User: A lone aspartate sits in a loop of an otherwise largely hydrophobic site on my target, a DUF2190 domain-containing protein. How does my 71-residue minibinder meet that site?

Target: MSQKIVVLALTVTASGAVAGHRFVGFDGAQVAASGGDAMGVAGHDAVDGQDLALDVMGTSVVETAGAVAVGDEVVSDASGMAITNPGVGGEIVLARALDSAAGAGEFIEVLLVR

Starting binder: MEVLEFDWRRLPEGLLEAHLLVEDPDAMPGSGYKGPAVVIVDEDMASSERELRDLAARIVEESFEMMRNHS

The two are predicted to dock like this:
């Protein structure tokens, strides 16, 4: 009945520079492999060794690297940006799109999946 | 998992924000976690401070469980 969004944020130590609104792996590094796994989405910019807040459950905002339609399966590109799952195999789906984007450089709300 | 500290506040629009300090040596693939967790839930999901603490702790535990099983 009630479908209020539960949001959980955790903190990691950034491993290398991280731009806000990018997917971040369990090692604290911005995702660097297309279709790669992530712990969550960075809430702010961070430099190496800085505490970095990650959204790990609920909704978050991610920068896009291409067009995305509402409801799309979202995976990371090699820069930690959101792309629609290309479906070529081996990609880890990180979220479902709640907004659309016409191309790269937009910021969309996503529902994080696990 | 251990909840070491707990506090909370009410947010606008009927939301509750729980602040926990948690420790779980097995929280993530190959590592533990010790640090803050911030959980935001709808106020109708918990009717007391104790219920909020238990709910927030369960959400964090489930997130760690999912992280462990993801890899």
């Amino acid at each position: 009945m009630s479908q209020k969004i539960v949001v959980l944020a955790l903190t990691v130590t950034a491993s290398g520079a991280v731009a806000g609104h990018r997917f971040v792996g369990f090692d604290g590094a911005q995702v660097a492999a297309s279709g790669g796994d992530a712990m969550g989405v960075a809430g702010h910019d961070a430099v190496d060794g800085q505490d970095l807040a990650l959204d790990v459950m609920g909704t978050s905002v991610v920068e896009t690297a291409g067009a995305v339609a509402v409801g799309d399966e979202v995976v990371s590109d090699a820069s930690g940006m959101a792309i629609t799952n290309p479906g070529v195999g081996g990609e880890i789906v990180l979220a479902r799109a709640l907004d659309s984007a016409a191309g790269a450089g937009e910021f969309i709300e996503v529902l994080l999946v696990r | 998992m251990e909840v070491l500290e707990f506090d909370w506040r009410r947010l606008p629009e009927g939301l509750l924000e729980a602040h926990l300090l948690v420790e779980d040596p097995d929280a993530m693939p190959g590592s533990g976690y010790k640090g803050p967790a911030v959980v935001i839930v709808d106020e109708d999901m918990a009717s007391s401070e104790r219920e909020l603490r238990d709910l927030a702790a369960r959400i964090v535990e489930e997130s760690f469980e999912m992280m462990r099983n993801h890899s």

Expert: All structures and binding outcomes here are computed by a model, not measured. Binder H70 hydrogen-bonds to that aspartate, target D37. The binder's third strand pairs with a target strand, V38 and I40 making backbone hydrogen bonds to target A9 and V7. The binder's helix rests on hydrophobic target residues, including V6, L10, V56 and M57.

User: Would H to R at position 70, replacing the histidine that bonds to target D37, disrupt binding?

Expert: No, predicted binding looks undisturbed. R70 forms a salt bridge with target D37 and lies against F26, apparently an even trade. The starting design remains the current lead.

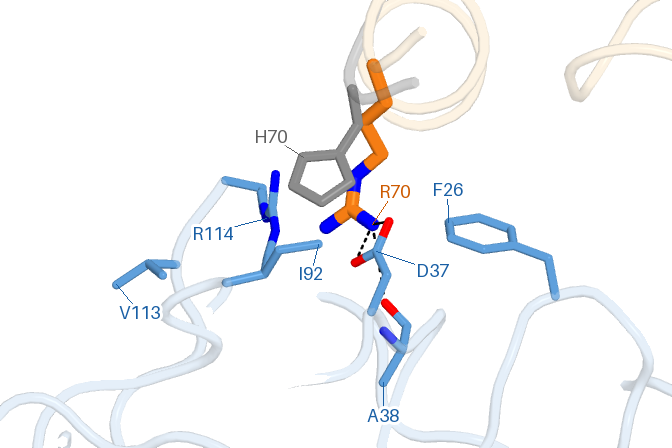
H to R at position 70, with the old side chain gray, the new one orange and target residues, including F26, D37 and R114, blue. The close-ups each come from a single predicted structure, whose polar contacts are dashed; the discussion ignores those that don't recur across predictions.

User: Binder D42, in the third strand, only grazes target K4. Assuming a variant with D to N at position 42 were built, would it beat the current lead?

Expert: Probably not; they are predicted to be even, so D42 stays. N42 has no lasting contact with the target, and the charge here seems to matter little.

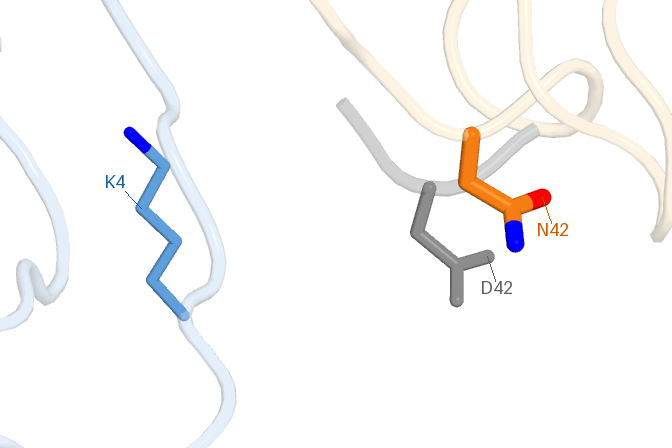
D to N at position 42, with target K4.

User: On the binder's helix, S63 just brushes target L8, V56 and M57. With S to F at position 63, does the binder become less sticky?

Expert: No, it is predicted to become stickier, and this variant becomes the current lead. F63 nestles against target L8, L10, V56 and M57, while binder M67 trades target M39 and V56 for R114. The ring probably fills a hydrophobic space that small, polar serine leaves open.

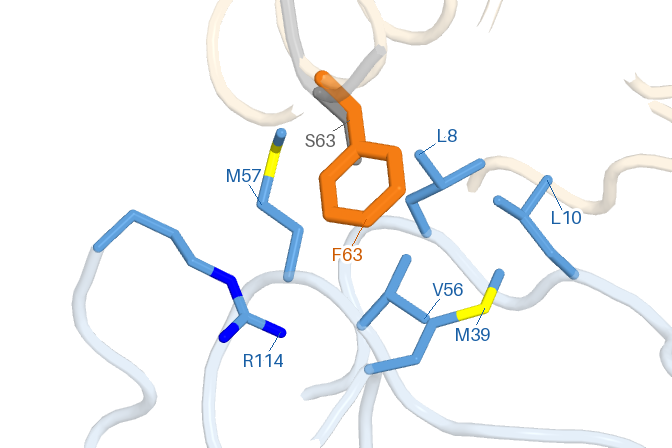
S to F at position 63, with target L8, L10, V56 and M57.

User: With F63 in place, binder H70 touches target F26 and hydrogen-bonds to D37. Predict the consequence of H to R at position 70 now.

Expert: Stronger engagement is expected, so R70 joins F63 in the current lead. It forms a salt bridge with target D37, despite lying near the like charge of target R114. Charge pairing plausibly helps, but the bridge also forms without F63, so the contacts don't explain why it pays only now.

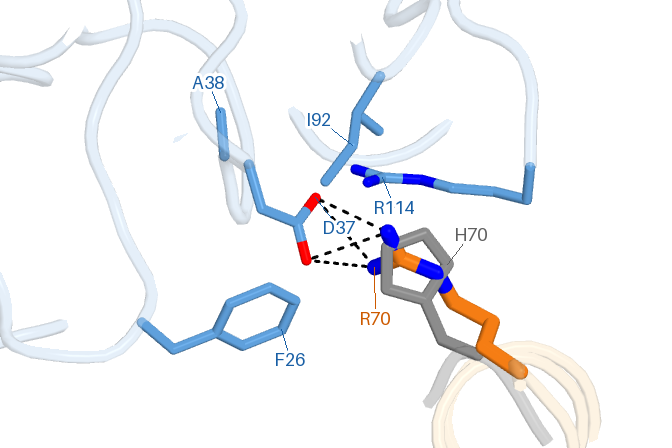
H to R at position 70, with target F26, D37 and R114.

User: Binder Y33, in the third strand, leans on target L10 and hydrogen-bonds to the backbone of T11. If the binder carried Y to N at position 33, would binding get stronger?

Expert: No, it is predicted to weaken sharply instead. N33 holds no stable target contact. Binder M28 also loses target F26, which binder P29 and R70 now touch. Asparagine is probably too short and polar to replace the ring.

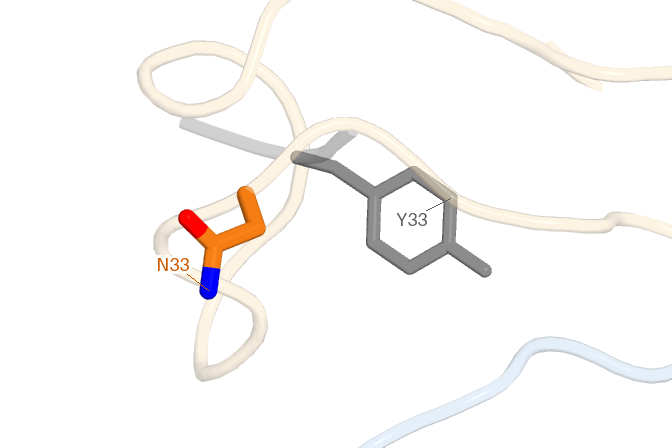
Y to N at position 33, with the old binder laid onto the new pose and no target residue near enough to draw.

User: Would R to L at position 70, replacing the salt-bridge partner of target D37, disrupt binding?

Expert: Yes, modelled binding is weaker. L70 rests against target R114, which apparently does not make up for the lost charge pair.

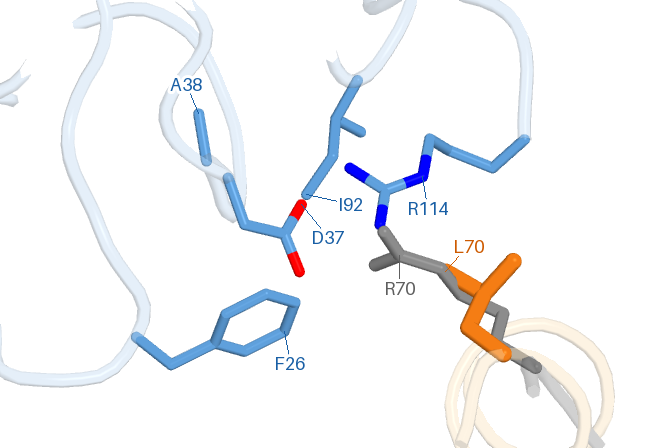
R to L at position 70, with target D37 and R114.

User: Binder F63 contacts target L8, L10, V56 and M57. Assuming a variant with F to A at position 63 were built, would it beat the current lead?

Expert: Probably not; it is predicted to fall short. A63 only skims target L8 and M57, and binder M67 leaves target R114. Binder D42 and M45 gain contact with target K4, and M45 with V6 too, seemingly without compensating. This supports the idea that position 63 needs hydrophobic bulk.

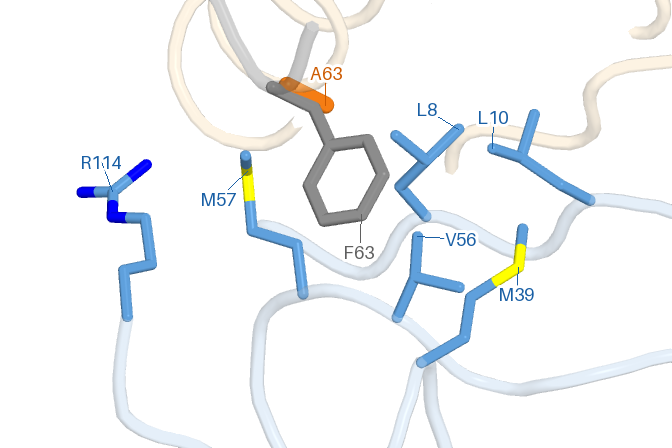
F to A at position 63, with target L8, L10, V56 and M57.

User: M28, in a binder loop, lies against target F26 and M39. With M to F at position 28, does the binder become less sticky?

Expert: No, it is computed to be stickier, and the current lead now carries F28, F63 and R70. F28 touches the same target residues, so the gain may lie in the fit: a rigid ring could suit aromatic F26 and neighboring M39 better than a flexible chain does.

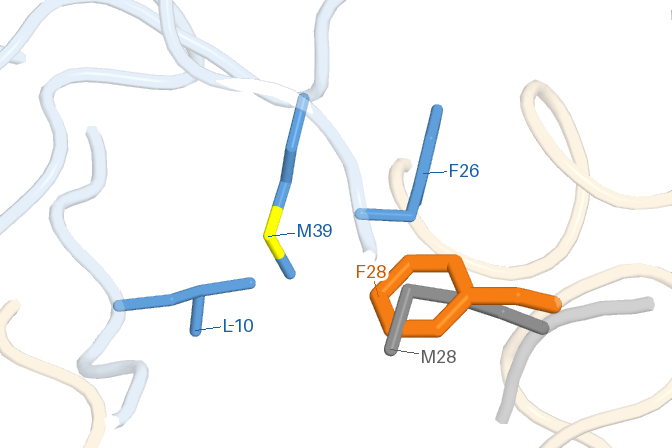
M to F at position 28, with target L10, F26 and M39.

User: Binder R70 still pairs with target D37. Predict the consequence of R to Y at position 70 for target engagement.

Expert: Much weaker engagement is expected. Y70 lies against target R114, and the salt bridge is gone. A neutral hydroxyl is probably no substitute for a positive charge.

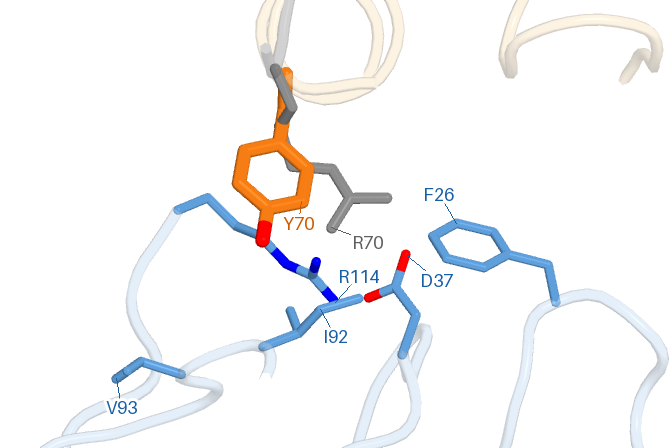
R to Y at position 70, with target D37 and R114.

User: V39, in the binder's pairing strand, makes only glancing contact with target V7 and L8. If the binder carried V to L at position 39, would binding get stronger?

Expert: No, it is predicted to weaken greatly. L39 presses on target L8, and binder R70 gains contact with target R114, so lost contacts don't explain it. Leucine may crowd the paired strands, and it favors strand geometry less than valine does.

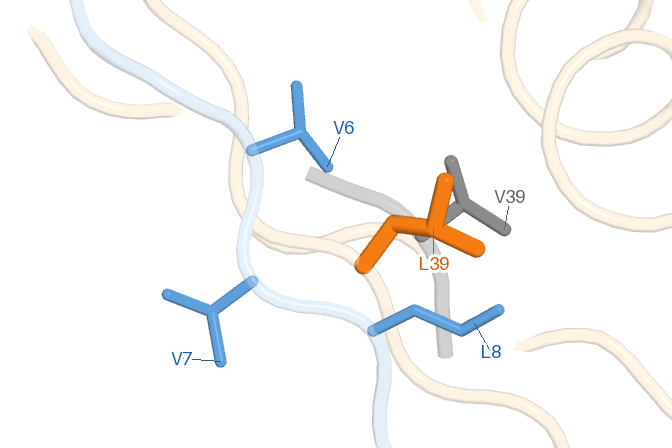
V to L at position 39, with target V6, V7 and L8.

User: Would R to W at position 70, in place of the arginine paired with target D37, disrupt binding?

Expert: Yes, predicted binding is badly disrupted. W70 merely grazes target R114, so its large ring seems to offer little in return for the salt bridge.

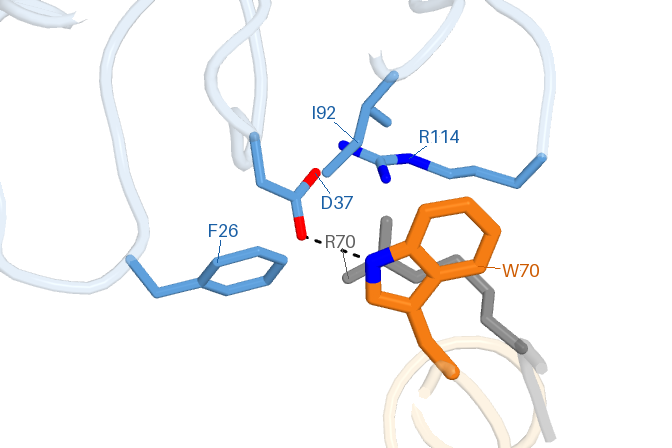
R to W at position 70, with target D37 and R114.

User: A37, also in the binder's pairing strand, lightly touches target L8, A9 and L10. Assuming a variant with A to F at position 37 were built, would it beat the current lead?

Expert: Probably not; it is predicted to fall far short. F37 does settle against target L8 and L10. Binder Y33, I40 and M66 gain contact with target T11, V7 and M57 respectively, while binder I59 loses M57. The reshuffling suggests that the ring fits only by displacing its neighbors.

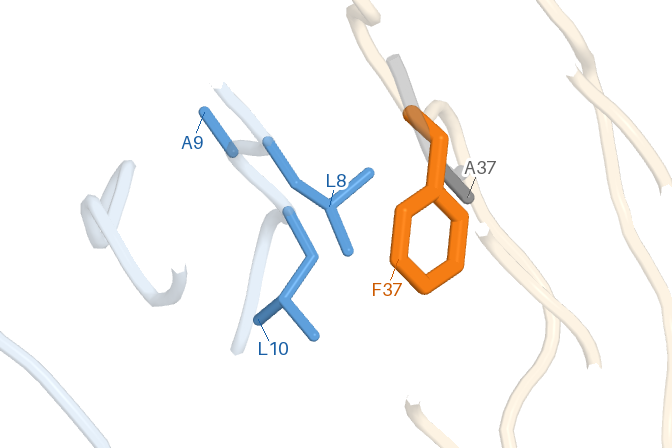
A to F at position 37, with target L8, A9 and L10.

User: With A to W at position 37, replacing that same alanine beside target L8, A9 and L10, does the binder become less sticky?

Expert: Yes, it is predicted to be far less sticky. The model cannot place this variant reliably on the target, so its contacts are unknown. As with phenylalanine, lack of room is a plausible cause.

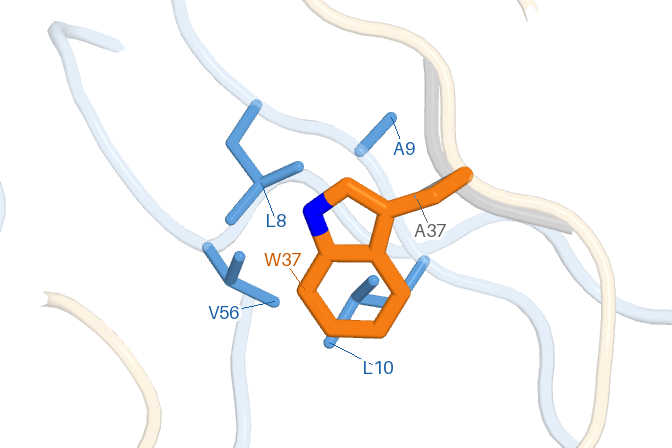
A to W at position 37, with the variant laid onto the earlier design's pose beside target L8, A9, L10 and V56.

User: Binder Y33 contacts target L10 and bonds to the T11 backbone. Predict the consequence of Y to M at position 33.

Expert: Weaker engagement is expected. M33 keeps the contact with target L10 but loses the hydrogen bond. Binder P36 gains a backbone hydrogen bond to target T11, and binder I59 loses target M57. Methionine's hydrophobic chain probably does only part of tyrosine's job.

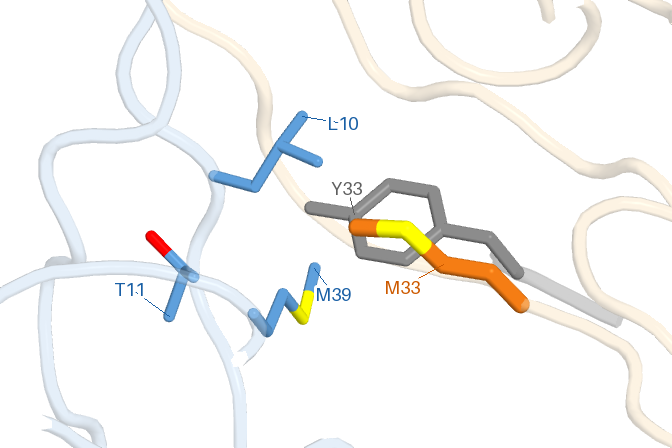
Y to M at position 33, with target L10, T11 and M39.

User: If the binder instead carried Y to R at position 33, where tyrosine meets target L10 and T11, would binding get stronger?

Expert: No, modelled binding weakens drastically. R33 keeps both the contact with target L10 and the bond to the T11 backbone, so the contacts don't account for the drop. A flexible, charged side chain may suit this hydrophobic spot much less than a neutral ring.

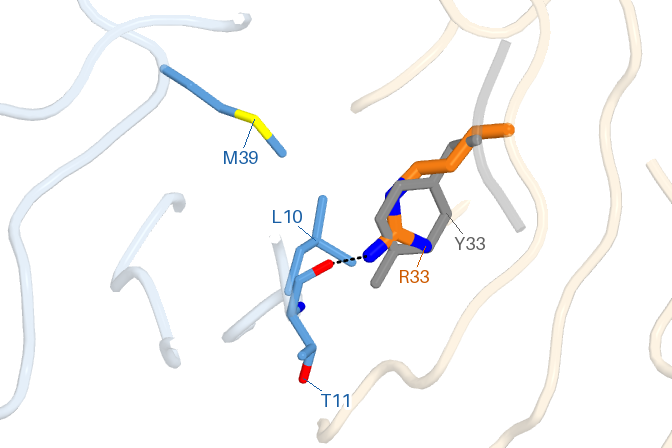
Y to R at position 33, with target L10, T11 and M39.

User: Would R to M at position 70, changing the residue that bridges to target D37, disrupt binding?

Expert: Yes, computed binding suffers severely. M70 rests on target R114 and has no bond to D37. Methionine is long and flexible like arginine, which points to the missing charge as the likely cause.

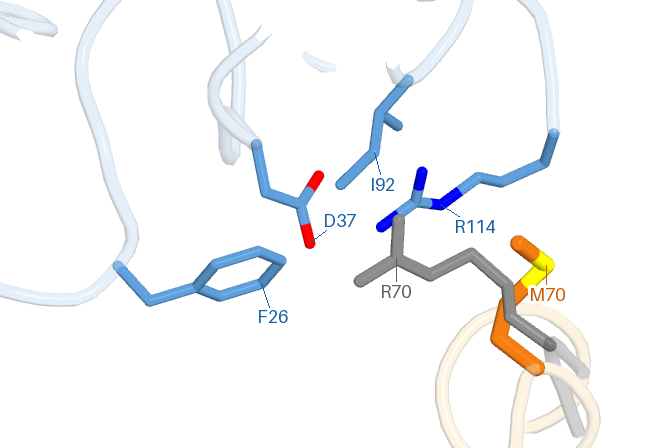
R to M at position 70, with target D37 and R114.

User: Binder V39 only brushes target V7 and L8. Assuming a variant with V to A at position 39 were built, would it beat the current lead?

Expert: Probably not; they are predicted to be even, so V39 stays. A39 touches the same residues just as lightly, and binder I59 and V60 now reach target L8. Since alanine is no strong strand former either, leucine's problem is more likely its size.

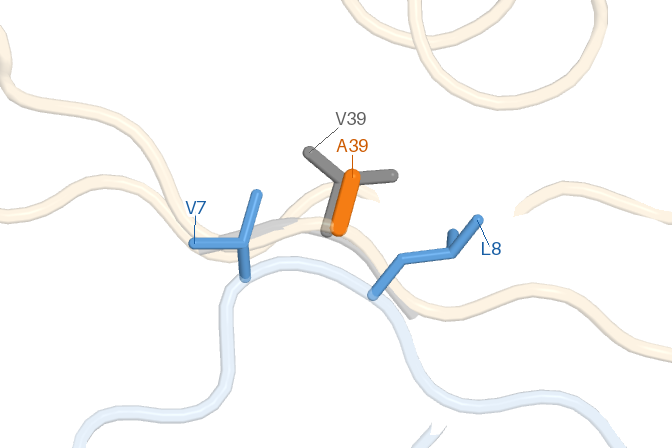
V to A at position 39, with target V7 and L8.

User: Which design comes out best overall?

Expert: The one with three mutations: M to F at position 28, S to F at position 63 and H to R at position 70. It is predicted to bind far better than the start, and its interface is modelled with confidence.

Final binder: MEVLEFDWRRLPEGLLEAHLLVEDPDAFPGSGYKGPAVVIVDEDMASSERELRDLAARIVEEFFEMMRNRS

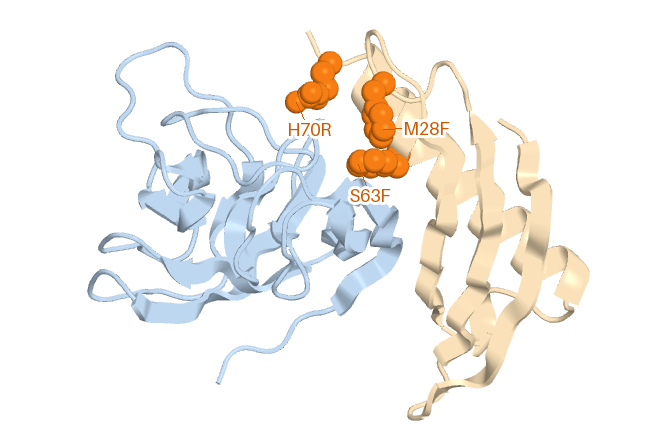
The whole final complex, with the target pale blue, the binder pale orange and the side chains that differ from the start as orange spheres.

User: What does this target want from a binder?

Expert: The predictions favor a paired strand supported by hydrophobic packing and a salt bridge. Binder V38 and I40 supply the backbone pairing with target A9 and V7. Aromatic rings do best at three binder positions: F63 on target L8, L10, V56 and M57; F28 on target F26 and M39; and Y33 on target L10, with a hydrogen bond to the T11 backbone. Once F63 is present, position 70 favors positively charged arginine opposite target D37.

The predictions argue against hydrophobic replacements for binder R70, small side chains at position 63, and swapping Y33 even for a residue that keeps its contacts. They also favor keeping binder positions 37 and 39 small, since extra bulk there can add contacts yet sharply weaken predicted binding.